# An antibody against the acidic loops of a cupredoxin

The surface this antibody covers is made mostly of loops. It is rich in aspartate and glutamate, with a small nonpolar patch alongside. It belongs to a cupredoxin family copper-binding protein from Alphaproteobacteria, and the sequence used may be just one domain of that protein.

Target sequence: MAGADATAKIDNFTFEPATLTVKTGTTVTWINEDDIPHTVVATNKAFRSKALDTDDKFSFTFTTPGSYEYFCSLHPHMKATVVVQ

The starting antibody Fv: VH: EVQLVESGGDLVKPGGSLKLSCAASGFTFSTYWLSWVRQTPDKRLEWVATIRVGSGKKYYPDTVKGRFTISRDNAKNTLYLQMSSLKSEDTAMYYCTRNVRFGGRSGPVIDYWGQGTSVTVSS VL: NIMMTQSPSSLAVSAGEKVTMNCKSSQSLLESYYNINLLAWYQQKPGQSPKLLIYWASTRASGVPDRFTGSGSGTDFTLTISSVQTEDLAVYYCHQNLMTSSRTFGGGTKLEIK

Folding the sequences together gives this model.
């Protein structure tokens, strides 16, 4: 039963929440709620989405504990972190 | 033929409430982003509210946030704007607008405006 | 918020003359994935609702005459009417669609025909 799901949002040029803490085995789904495209890209290259236009989704399942910083490659100042425990 | 017909504009006192309606026809209502835009007596245009397709997420500028609520009834092809705590600066012509993602791309563009309904907030 | 500044606030020309009006945004309106500028132009004739003229800075909406041309990129945009007709008497507004929370219009340029 470790297949937990969590949701992150992209809204107003911001990833919400800025830090998302999940357990190992969690699938995180990002939904873009902005009017323009964004991406979800790990700084360590663990995951990289294609461009996500409005209401598009990207999912990644975190199987290894650690801290995963990520950003939007279209707007590099947009940054956030997933903490996997 | 696309039609957007606003109604419900009235004269109200400060602090009052008013609900605007927009009856839509000539297009598939449920698949479009919809907005309210107002034109003040000095002819400035001000965006007031947007409601999205799908999630139905609603957006407001700070000037009306907490006082205005946009909603839609897809079964009736009708858009609404519930206004409360009205102020004199809310006096305007209120337009219902249809918003299109040209080419299926982001950045929806207002492509059709209704005729407007007039709201006056005065003592 | 993205501020939109239009200039001039008004102008008057004779029919047949070329008219240029400007719109400036406080930040770039270029959406880099599609490489499009999220800027539109609207025409409001006396007693009428606004109508879409131009979207994506330079694409004419359906039914808009060839004399209307949008240009510019980034923060600086121009609407040009190559040979003004009497029916072009209107206020012209620019509008940005980049920010979900800041869907702002310029203050308008009033065009009068001498």
């Amino acid at each position: 039963m470790a297949g937990a799901d969590a949701t992150a949002k992209i809204d107003n040029f911001t990833f919400e929440p800025a830090t998302l803490t999940v357990k190992t085995g969690t699938t995180v789904t990002w939904i873009n709620e902005d009017d323009i495209p964004h991406t979800v890209v790990a700084t360590n290259k663990a995951f990289r989405s294609k461009a996500l236009d409005t209401d598009d989704k990207f999912s990644f399942t975190f199987t290894t504990p650690g801290s995963y910083e990520y950003f939007c490659s279209l707007h590099p100042h947009m940054k956030a972190t997933v903490v996997v425990q | 033929e696309v039609q957007l017909v606003e109604s419900g504009g009235d004269l109200v006192k400060p602090g009052g409430s008013l609900k605007l309606s927009c009856a839509a026809s000539g297009f598939t209502f449920s698949t479009y982003w919809l907005s309210w835009v107002r034109q003040t007596p000095d002819k400035r245009l001000e965006w007031v509210a947007t409601i999205r397709v799908g999630s139905g997420k609603k957006y407001y500028p700070d000037t009306v946030k907490g006082r205005f609520t946009i909603s839609r009834d897809n079964a009736k092809n009708t858009l609404y704007l519930q206004m409360s705590s009205l102020k004199s600066e809310d006096t305007a012509m209120y337009y219902c607008t249809r918003n299109v993602r040209f080419g299926g791309r982001s950045g929806p563009v207002i492509d059709y405006w209704g005729q407007g309904t007039s709201v006056t907030v005065s003592s | 918020n993205i501020m939109m500044t239009q200039s001039p606030s008004s102008l008057a020309v004779s029919a047949g003359e070329k008219v240029t009006m400007n719109c400036k945004s406080s930040q770039s309106l270029l959406e880099s994935y599609y490489n499009i500028n999220l800027l539109a132009w609207y025409q409001q004739k006396p007693g009428q609702s606004p109508k879409l003229l131009i979207y994506w800075a330079s694409t004419r909406a359906s039914g808009v005459p060839d004399r209307f041309t949008g240009s510019g990129s980034g923060t600086d945009f121009t609407l040009t009417i190559s040979s003004v007709q009497t029916e072009d008497l209107a206020v012209y507004y620019c509008h940005q669609n980049l920010m979900t929370s800041s869907r702002t219009f310029g203050g308008g340029t009033k065009l009068e025909i001498k």

Binder residues carry H: for the heavy chain or L: for the light chain, and target residues have no prefix. Numbering runs sequentially along each chain, without an antibody numbering scheme. Every structure and binding effect here comes from computation, with nothing measured.

At the start, the heavy chain faces the target's Asp11, Glu33, Asp35, Asp53 and Asp55. The light chain also reaches Asp35 and Asp53, and it covers Phe13, Ile36, Pro37, Ala51 and Leu74. Each trial makes one or more swaps in the best design so far.

## The rim of the site

The first trial swaps L: serine 101 to threonine in CDR-L3, and the target is predicted to be bound better than by the starting design. Both side chains hydrogen bond to Asn12. Next door, L:Thr100 gains packing against Asp34 and gives up a hydrogen bond to the Asp35 side chain. Threonine keeps the hydroxyl and adds a methyl group, which may settle the loop into a better fit. The swap is carried forward.

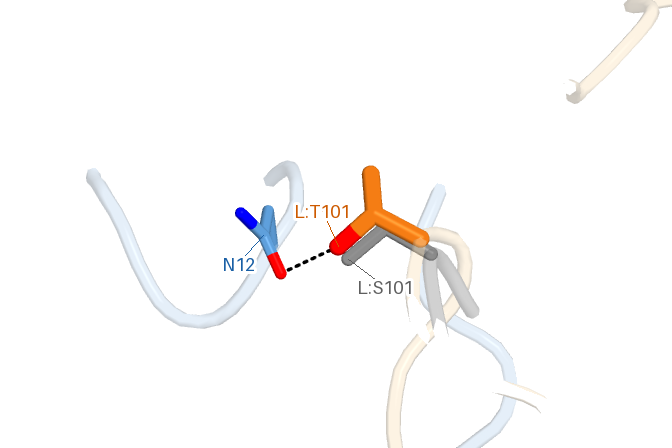
L: serine 101 to threonine beside Asn12, with the old side chain in gray, the new one in orange and the target in blue. Throughout, dashed lines are the polar contacts of just the one model drawn; only those that persist from model to model count as bonds in the text.

Swapping H: glycine 54 to lysine together with H: glycine 107 to serine likely makes a better binder than the best design so far. H:Gly54 has no steady contact, whereas the lysine packs against Asp55 and brings positive charge to an acidic surface. H:Ser107 keeps the glycine's backbone-to-backbone hydrogen bond with Asp35 and adds a bond to that residue's side chain. Either swap could account for the gain, and both stay.

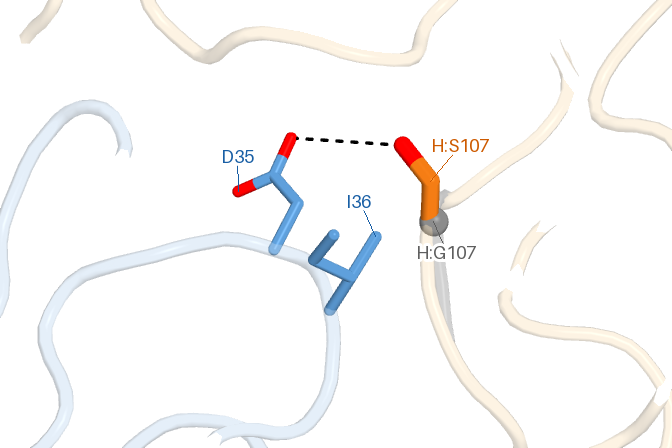
H: glycine 107 to serine, with the target's Asp35 and Ile36.

With L: leucine 38 to isoleucine in place, predicted binding is about the same as for the best design so far. The leucine only grazes Ile36, the isoleucine makes no steady contact, and L:Thr100 stops packing on Asp35. So marginal a position seems indifferent to which of the two isomers it holds. The leucine remains.

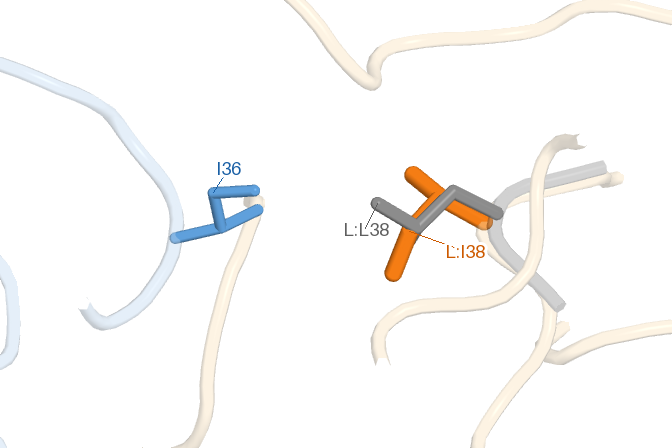
L: leucine 38 to isoleucine, near the target's Ile36.

## CDR-H2 and CDR-L1

Swapping H: arginine 52 to histidine likely disfavors complex formation by a wide margin. The arginine forms salt bridges with Asp35 and Asp55, hydrogen bonds to the backbone of Glu33 and Asp34, and packs on Glu33 and Thr54. With histidine, the antibody cannot be placed on the target with confidence. A shorter, mostly neutral side chain presumably cannot span this acidic cluster, and the swap is dropped.

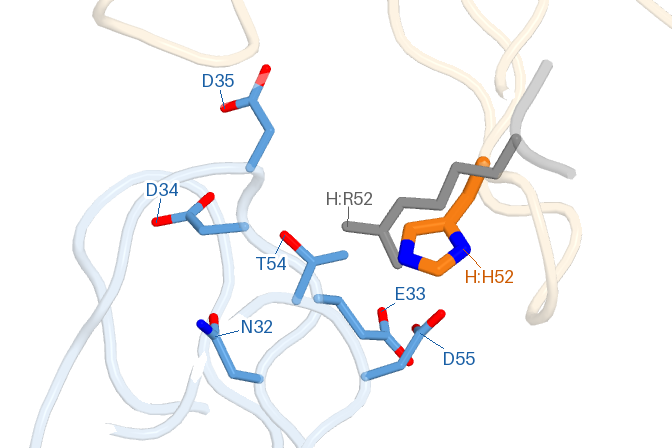
H: arginine 52 to histidine among the target's Asn32, Glu33, Asp34, Asp35, Thr54 and Asp55.

The pair H: glycine 104 to tyrosine and L: tyrosine 33 to isoleucine appears strongly unfavorable to binding in the prediction. L:Tyr33 lies across Pro37, Ala51 and Leu74, while H:Gly104 only brushes Asp53. The variant has no reliable pose to inspect. Isoleucine may cover the nonpolar patch less well than a flat ring, or the new tyrosine may crowd CDR-H3. Neither swap is kept.

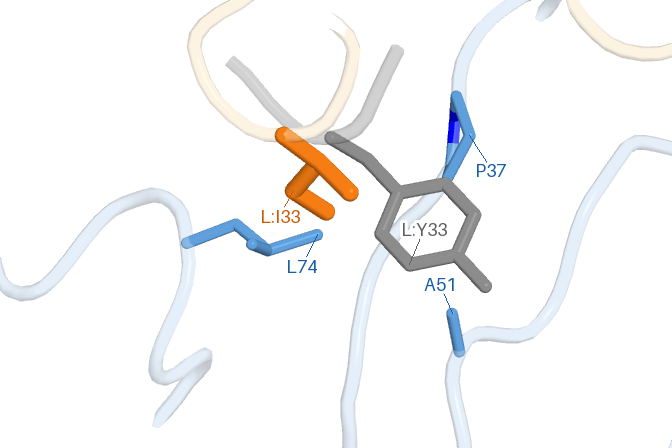
L: tyrosine 33 to isoleucine, laid onto the earlier design's pose, with Pro37, Ala51 and Leu74.

If the binder takes H: arginine 52 to asparagine and H: serine 106 to aspartate, it is expected to bind the target far less strongly. Again no trustworthy pose emerges. Asparagine lacks the arginine's reach and charge, echoing the histidine trial. H:Ser106 hydrogen bonds through its backbone to Asp53, so an aspartate there could also bring like charges together. Both swaps are discarded.

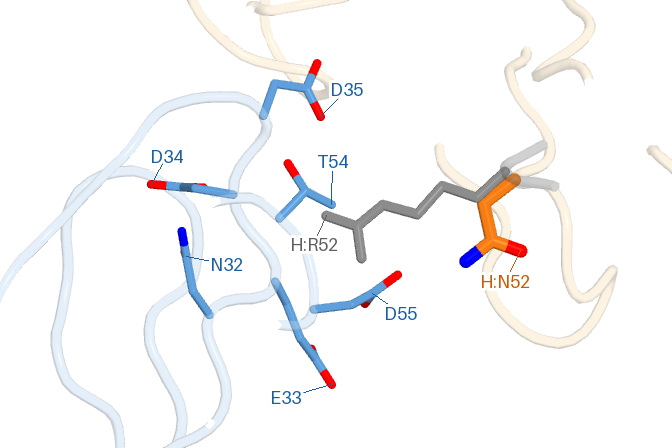
H: arginine 52 to asparagine, overlaid on the earlier pose, with Asn32, Glu33, Asp34, Asp35, Thr54 and Asp55.

## CDR-H3 along Asp35 and Asp53

After H: serine 107 to alanine and H: proline 108 to tryptophan, the target is predicted to be bound worse than by the best design so far. Alanine keeps the backbone bond with Asp35 but has no hydroxyl for the side-chain bond. The proline packs on Asp35, whereas the much larger tryptophan hardly reaches it.

Elsewhere, H:Trp33 and H:Arg52 lose their packing on Thr54, and H:Lys57 its packing on Glu33, although L:Thr101 gains some on Asn12. This suggests that the heavy chain sits less snugly. Serine and proline stay.

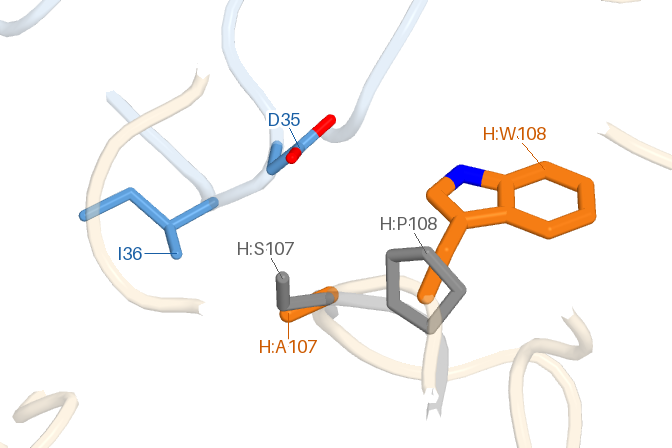
H: serine 107 to alanine and H: proline 108 to tryptophan, with Asp35 and Ile36.

Three adjacent swaps, H: glycine 104 to asparagine, H: arginine 105 to aspartate and H: serine 106 to leucine, likely make a much poorer binder. H:Gly104 and H:Arg105 sit at the fringe of Asp53, and H:Ser106 bonds to it through the backbone. The variant yields no dependable pose. Reversing a charge next to Asp53 is a plausible cause, as is added bulk in the loop, but the trial cannot separate them. None is kept.

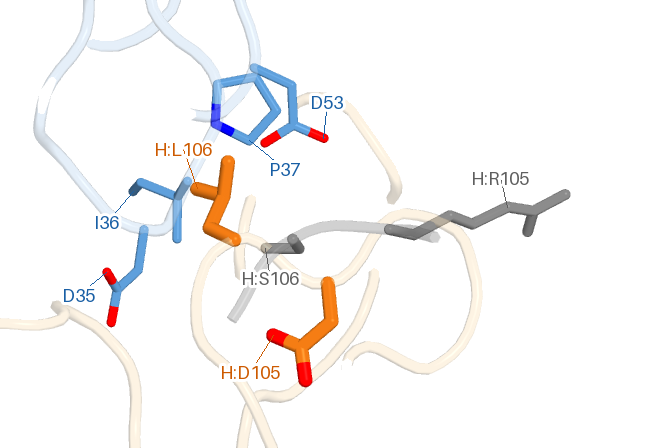
H: serine 106 to leucine and H: arginine 105 to aspartate, laid onto the earlier pose, with Asp35, Ile36, Pro37 and Asp53.

With H: arginine 101 to asparagine in place, predicted binding is far weaker. The arginine forms a salt bridge with Asp53, which a short, neutral amide cannot replace, and the variant finds no convincing position on the target. Because this swap comes alone, it points directly to the value of the arginine, which stays.

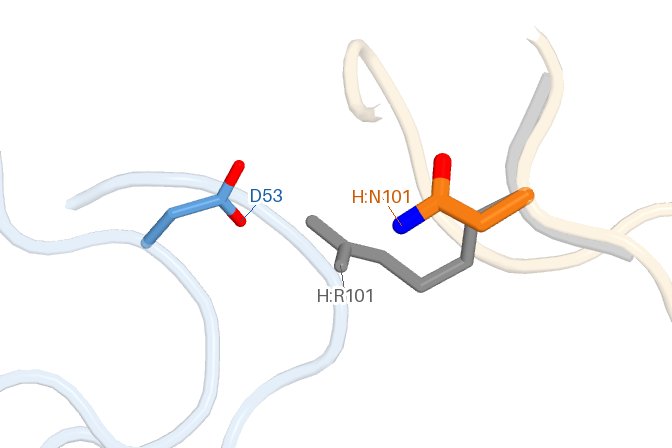
H: arginine 101 to asparagine, overlaid on the earlier pose, with Asp53.

Combining H: serine 55 to glycine, H: serine 106 to valine and L: glutamate 31 to aspartate likely disfavors complex formation heavily. H:Ser55 has only glancing contact with the target's Asp55, but L:Glu31 packs on Ile36 and Pro37. No reliable pose shows what happens to these contacts. The shorter aspartate may offer less carbon surface for packing, and a branched valine may disturb the backbone bond from H:106 to Asp53. All three swaps are dropped.

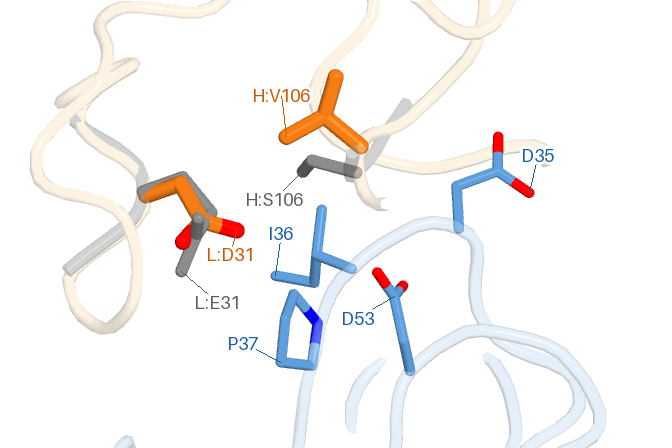
H: serine 106 to valine and L: glutamate 31 to aspartate, laid onto the earlier pose, with Asp35, Ile36, Pro37 and Asp53.

## The stretch from Asp11 to Asp35

The set H: tryptophan 33 to aspartate, H: lysine 58 to threonine and L: threonine 100 to arginine appears favorable to binding in the prediction. L:Arg100 keeps the threonine's packing on Asp34 and Asp35, adds salt bridges with Asp11 and Asp35, and hydrogen bonds to the Glu33 backbone. H:Asp33 looks less suitable, since it trades the tryptophan's packing on Asp35 and Thr54 for a like charge near Asp35. Position H:58 has no steady contact either way.

The neighbors rearrange too. H:Arg101 moves its salt bridge from Asp53 to Asp35, H:Tyr59 engages Asp11, and H:Arg52 and H:Lys57 stop packing on Glu33. The new salt bridges may outweigh the repulsion, but no swap is tested alone. All three are carried forward.

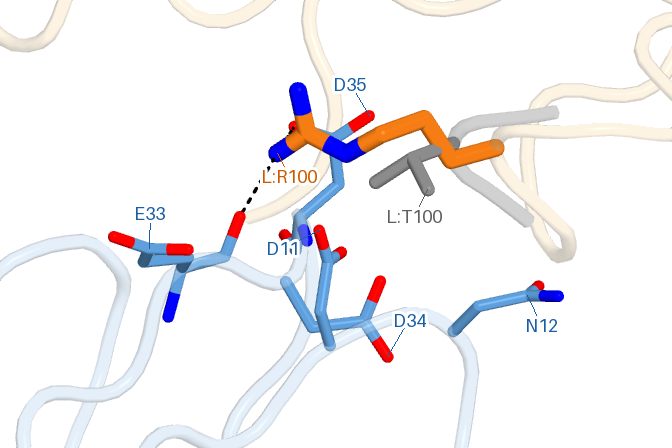
L: threonine 100 to arginine, with Asp11, Asn12, Glu33, Asp34 and Asp35.

Given H: lysine 57 to arginine, H: arginine 101 to serine and H: glycine 104 to asparagine, the binder is expected to hold the target less strongly. H:Arg57 keeps the lysine's salt bridges with Asp11 and Glu33, packs on Asp11 and reaches Glu16 as well. Position H:104 still only skims Asp53, while H:Ser106 trades its backbone bond for other contacts with Ile36, Asp53 and Thr54.

H:Ser101, however, makes no steady contact, where the arginine bridges to Asp35 and both bonds to and packs on Thr54. Given the earlier asparagine trial, that loss is the likeliest cause. The set is dropped.

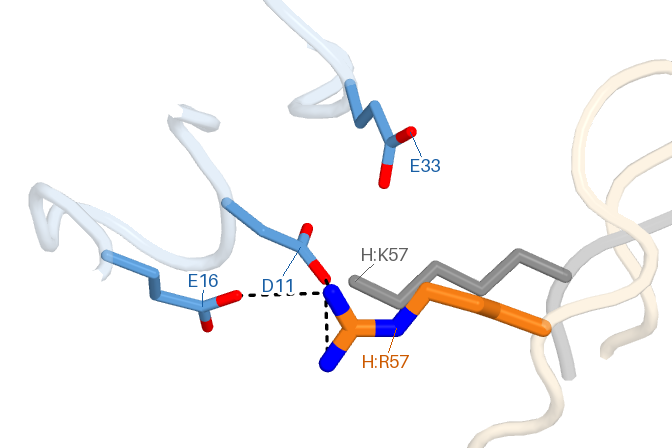
H: lysine 57 to arginine, with Asp11, Glu16 and Glu33.

Following H: tyrosine 59 to asparagine and L: arginine 100 to valine, the target is predicted to be bound better than by the best design so far. The tyrosine's hydrogen bond and packing with Asp11 disappear, as do the arginine's salt bridges and its bond to the Glu33 backbone. In exchange, L:Val100 packs on Asn12 as well as Asp34 and Asp35. H:Arg52 regains its packing on Glu33, and H:Asp33 is no longer close to Asp35.

The contacts only partly explain a gain that costs so many polar interactions. Smaller side chains may relieve crowding where other basic residues already pair with the acids. Both swaps stay.

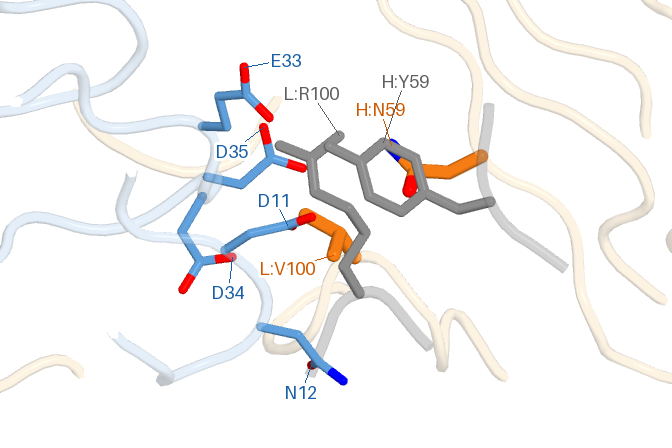
L: arginine 100 to valine and H: tyrosine 59 to asparagine, with Asp11, Asn12, Glu33, Asp34 and Asp35.

## Around Glu33 and Pro37

Swapping H: arginine 52 to tryptophan, H: lysine 57 to serine and L: tyrosine 33 to serine likely gives a far poorer binder. These swaps remove the charges that pair with Asp11, Glu33 and Asp35, along with the ring that covers Pro37, Ala51 and Leu74. The variant cannot be positioned with confidence. The result fits the earlier losses involving H:Arg52 and L:Tyr33, and nothing is kept.

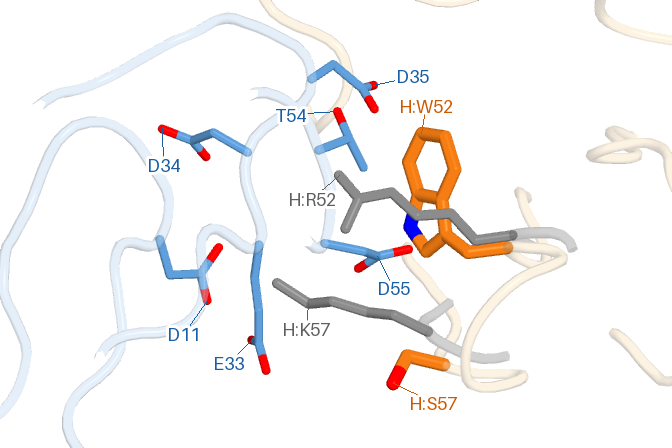
H: arginine 52 to tryptophan and H: lysine 57 to serine, laid onto the earlier pose, with Asp11, Glu33, Asp34, Asp35, Thr54 and Asp55.

With H: serine 107 to threonine and L: tyrosine 33 to arginine in place, predicted binding is weaker. H:Thr107 loses the backbone bond with Asp35 and only grazes Asp35 and Ile36, while H:Ser106 loses its bond to Asp53. L:Arg33 still packs on Pro37 and Ala51 but misses Leu74. The branched threonine may displace CDR-H3, and arginine may be a poor cover for a nonpolar patch. Neither is kept.

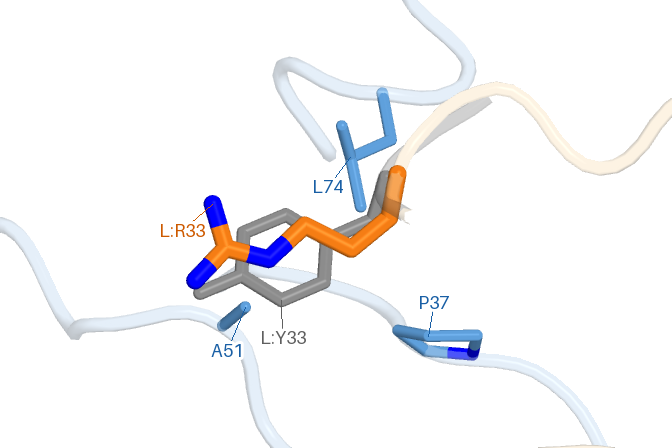
L: tyrosine 33 to arginine, with Pro37, Ala51 and Leu74.

## The whole interface

The best design overall carries H:Asp33, H:Lys54, H:Thr58, H:Asn59, H:Ser107, L:Val100 and L:Thr101. It is predicted to bind far better than the starting antibody, and its interface is modelled with confidence.

Its sequence: VH: EVQLVESGGDLVKPGGSLKLSCAASGFTFSTYDLSWVRQTPDKRLEWVATIRVKSGKTNYPDTVKGRFTISRDNAKNTLYLQMSSLKSEDTAMYYCTRNVRFGGRSSPVIDYWGQGTSVTVSS VL: NIMMTQSPSSLAVSAGEKVTMNCKSSQSLLESYYNINLLAWYQQKPGQSPKLLIYWASTRASGVPDRFTGSGSGTDFTLTISSVQTEDLAVYYCHQNLMVTSRTFGGGTKLEIK

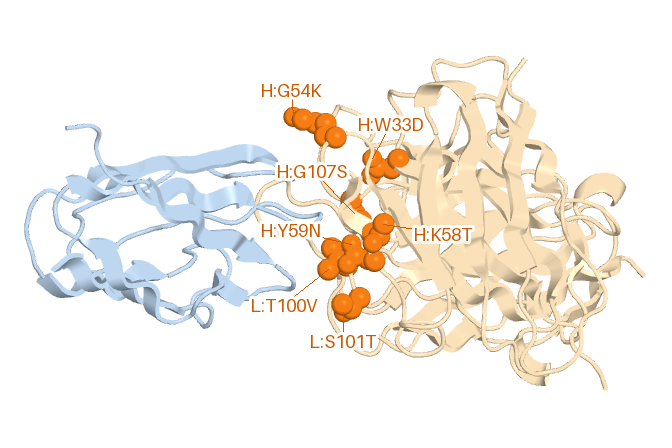
The final complex, with the target in pale blue, the binder in pale orange and the side chains that differ from the start as orange spheres.

## What this target wants

The predictions favor long, positively charged side chains at particular places on the acidic loops. The clearest cases are H:Arg52 and H:Arg101, each costly to replace on its own. Both end up paired with Asp35 and resting against Thr54. L:Arg103 also pairs with Asp35, and H:Lys57 with Asp11 and Glu33, though neither is tested alone. Extra charge is not always needed: the best design has a compact valine at L:100, packed on Asn12, Asp34 and Asp35, next to a threonine at L:101.

In CDR-H3, the predictions favor small residues that keep the backbone close to Asp53 and Asp35, with serines at H:106 and H:107 and proline at H:108. On the light chain, they favor keeping L:Tyr33 across Pro37, Ala51 and Leu74. Around it, L:Glu31 packs on Ile36 and Pro37, L:Tyr34 bonds to Asp53, and L:Leu98 and L:Met99 cover Phe13.

Above all, the predictions argue against replacing either heavy-chain anchor, H:Arg52 or H:Arg101, with a neutral residue. More tentatively, since the evidence comes from combined swaps, they argue against bulky, branched or acidic residues from H:104 to H:108, and against giving up the aromatic ring at L:33.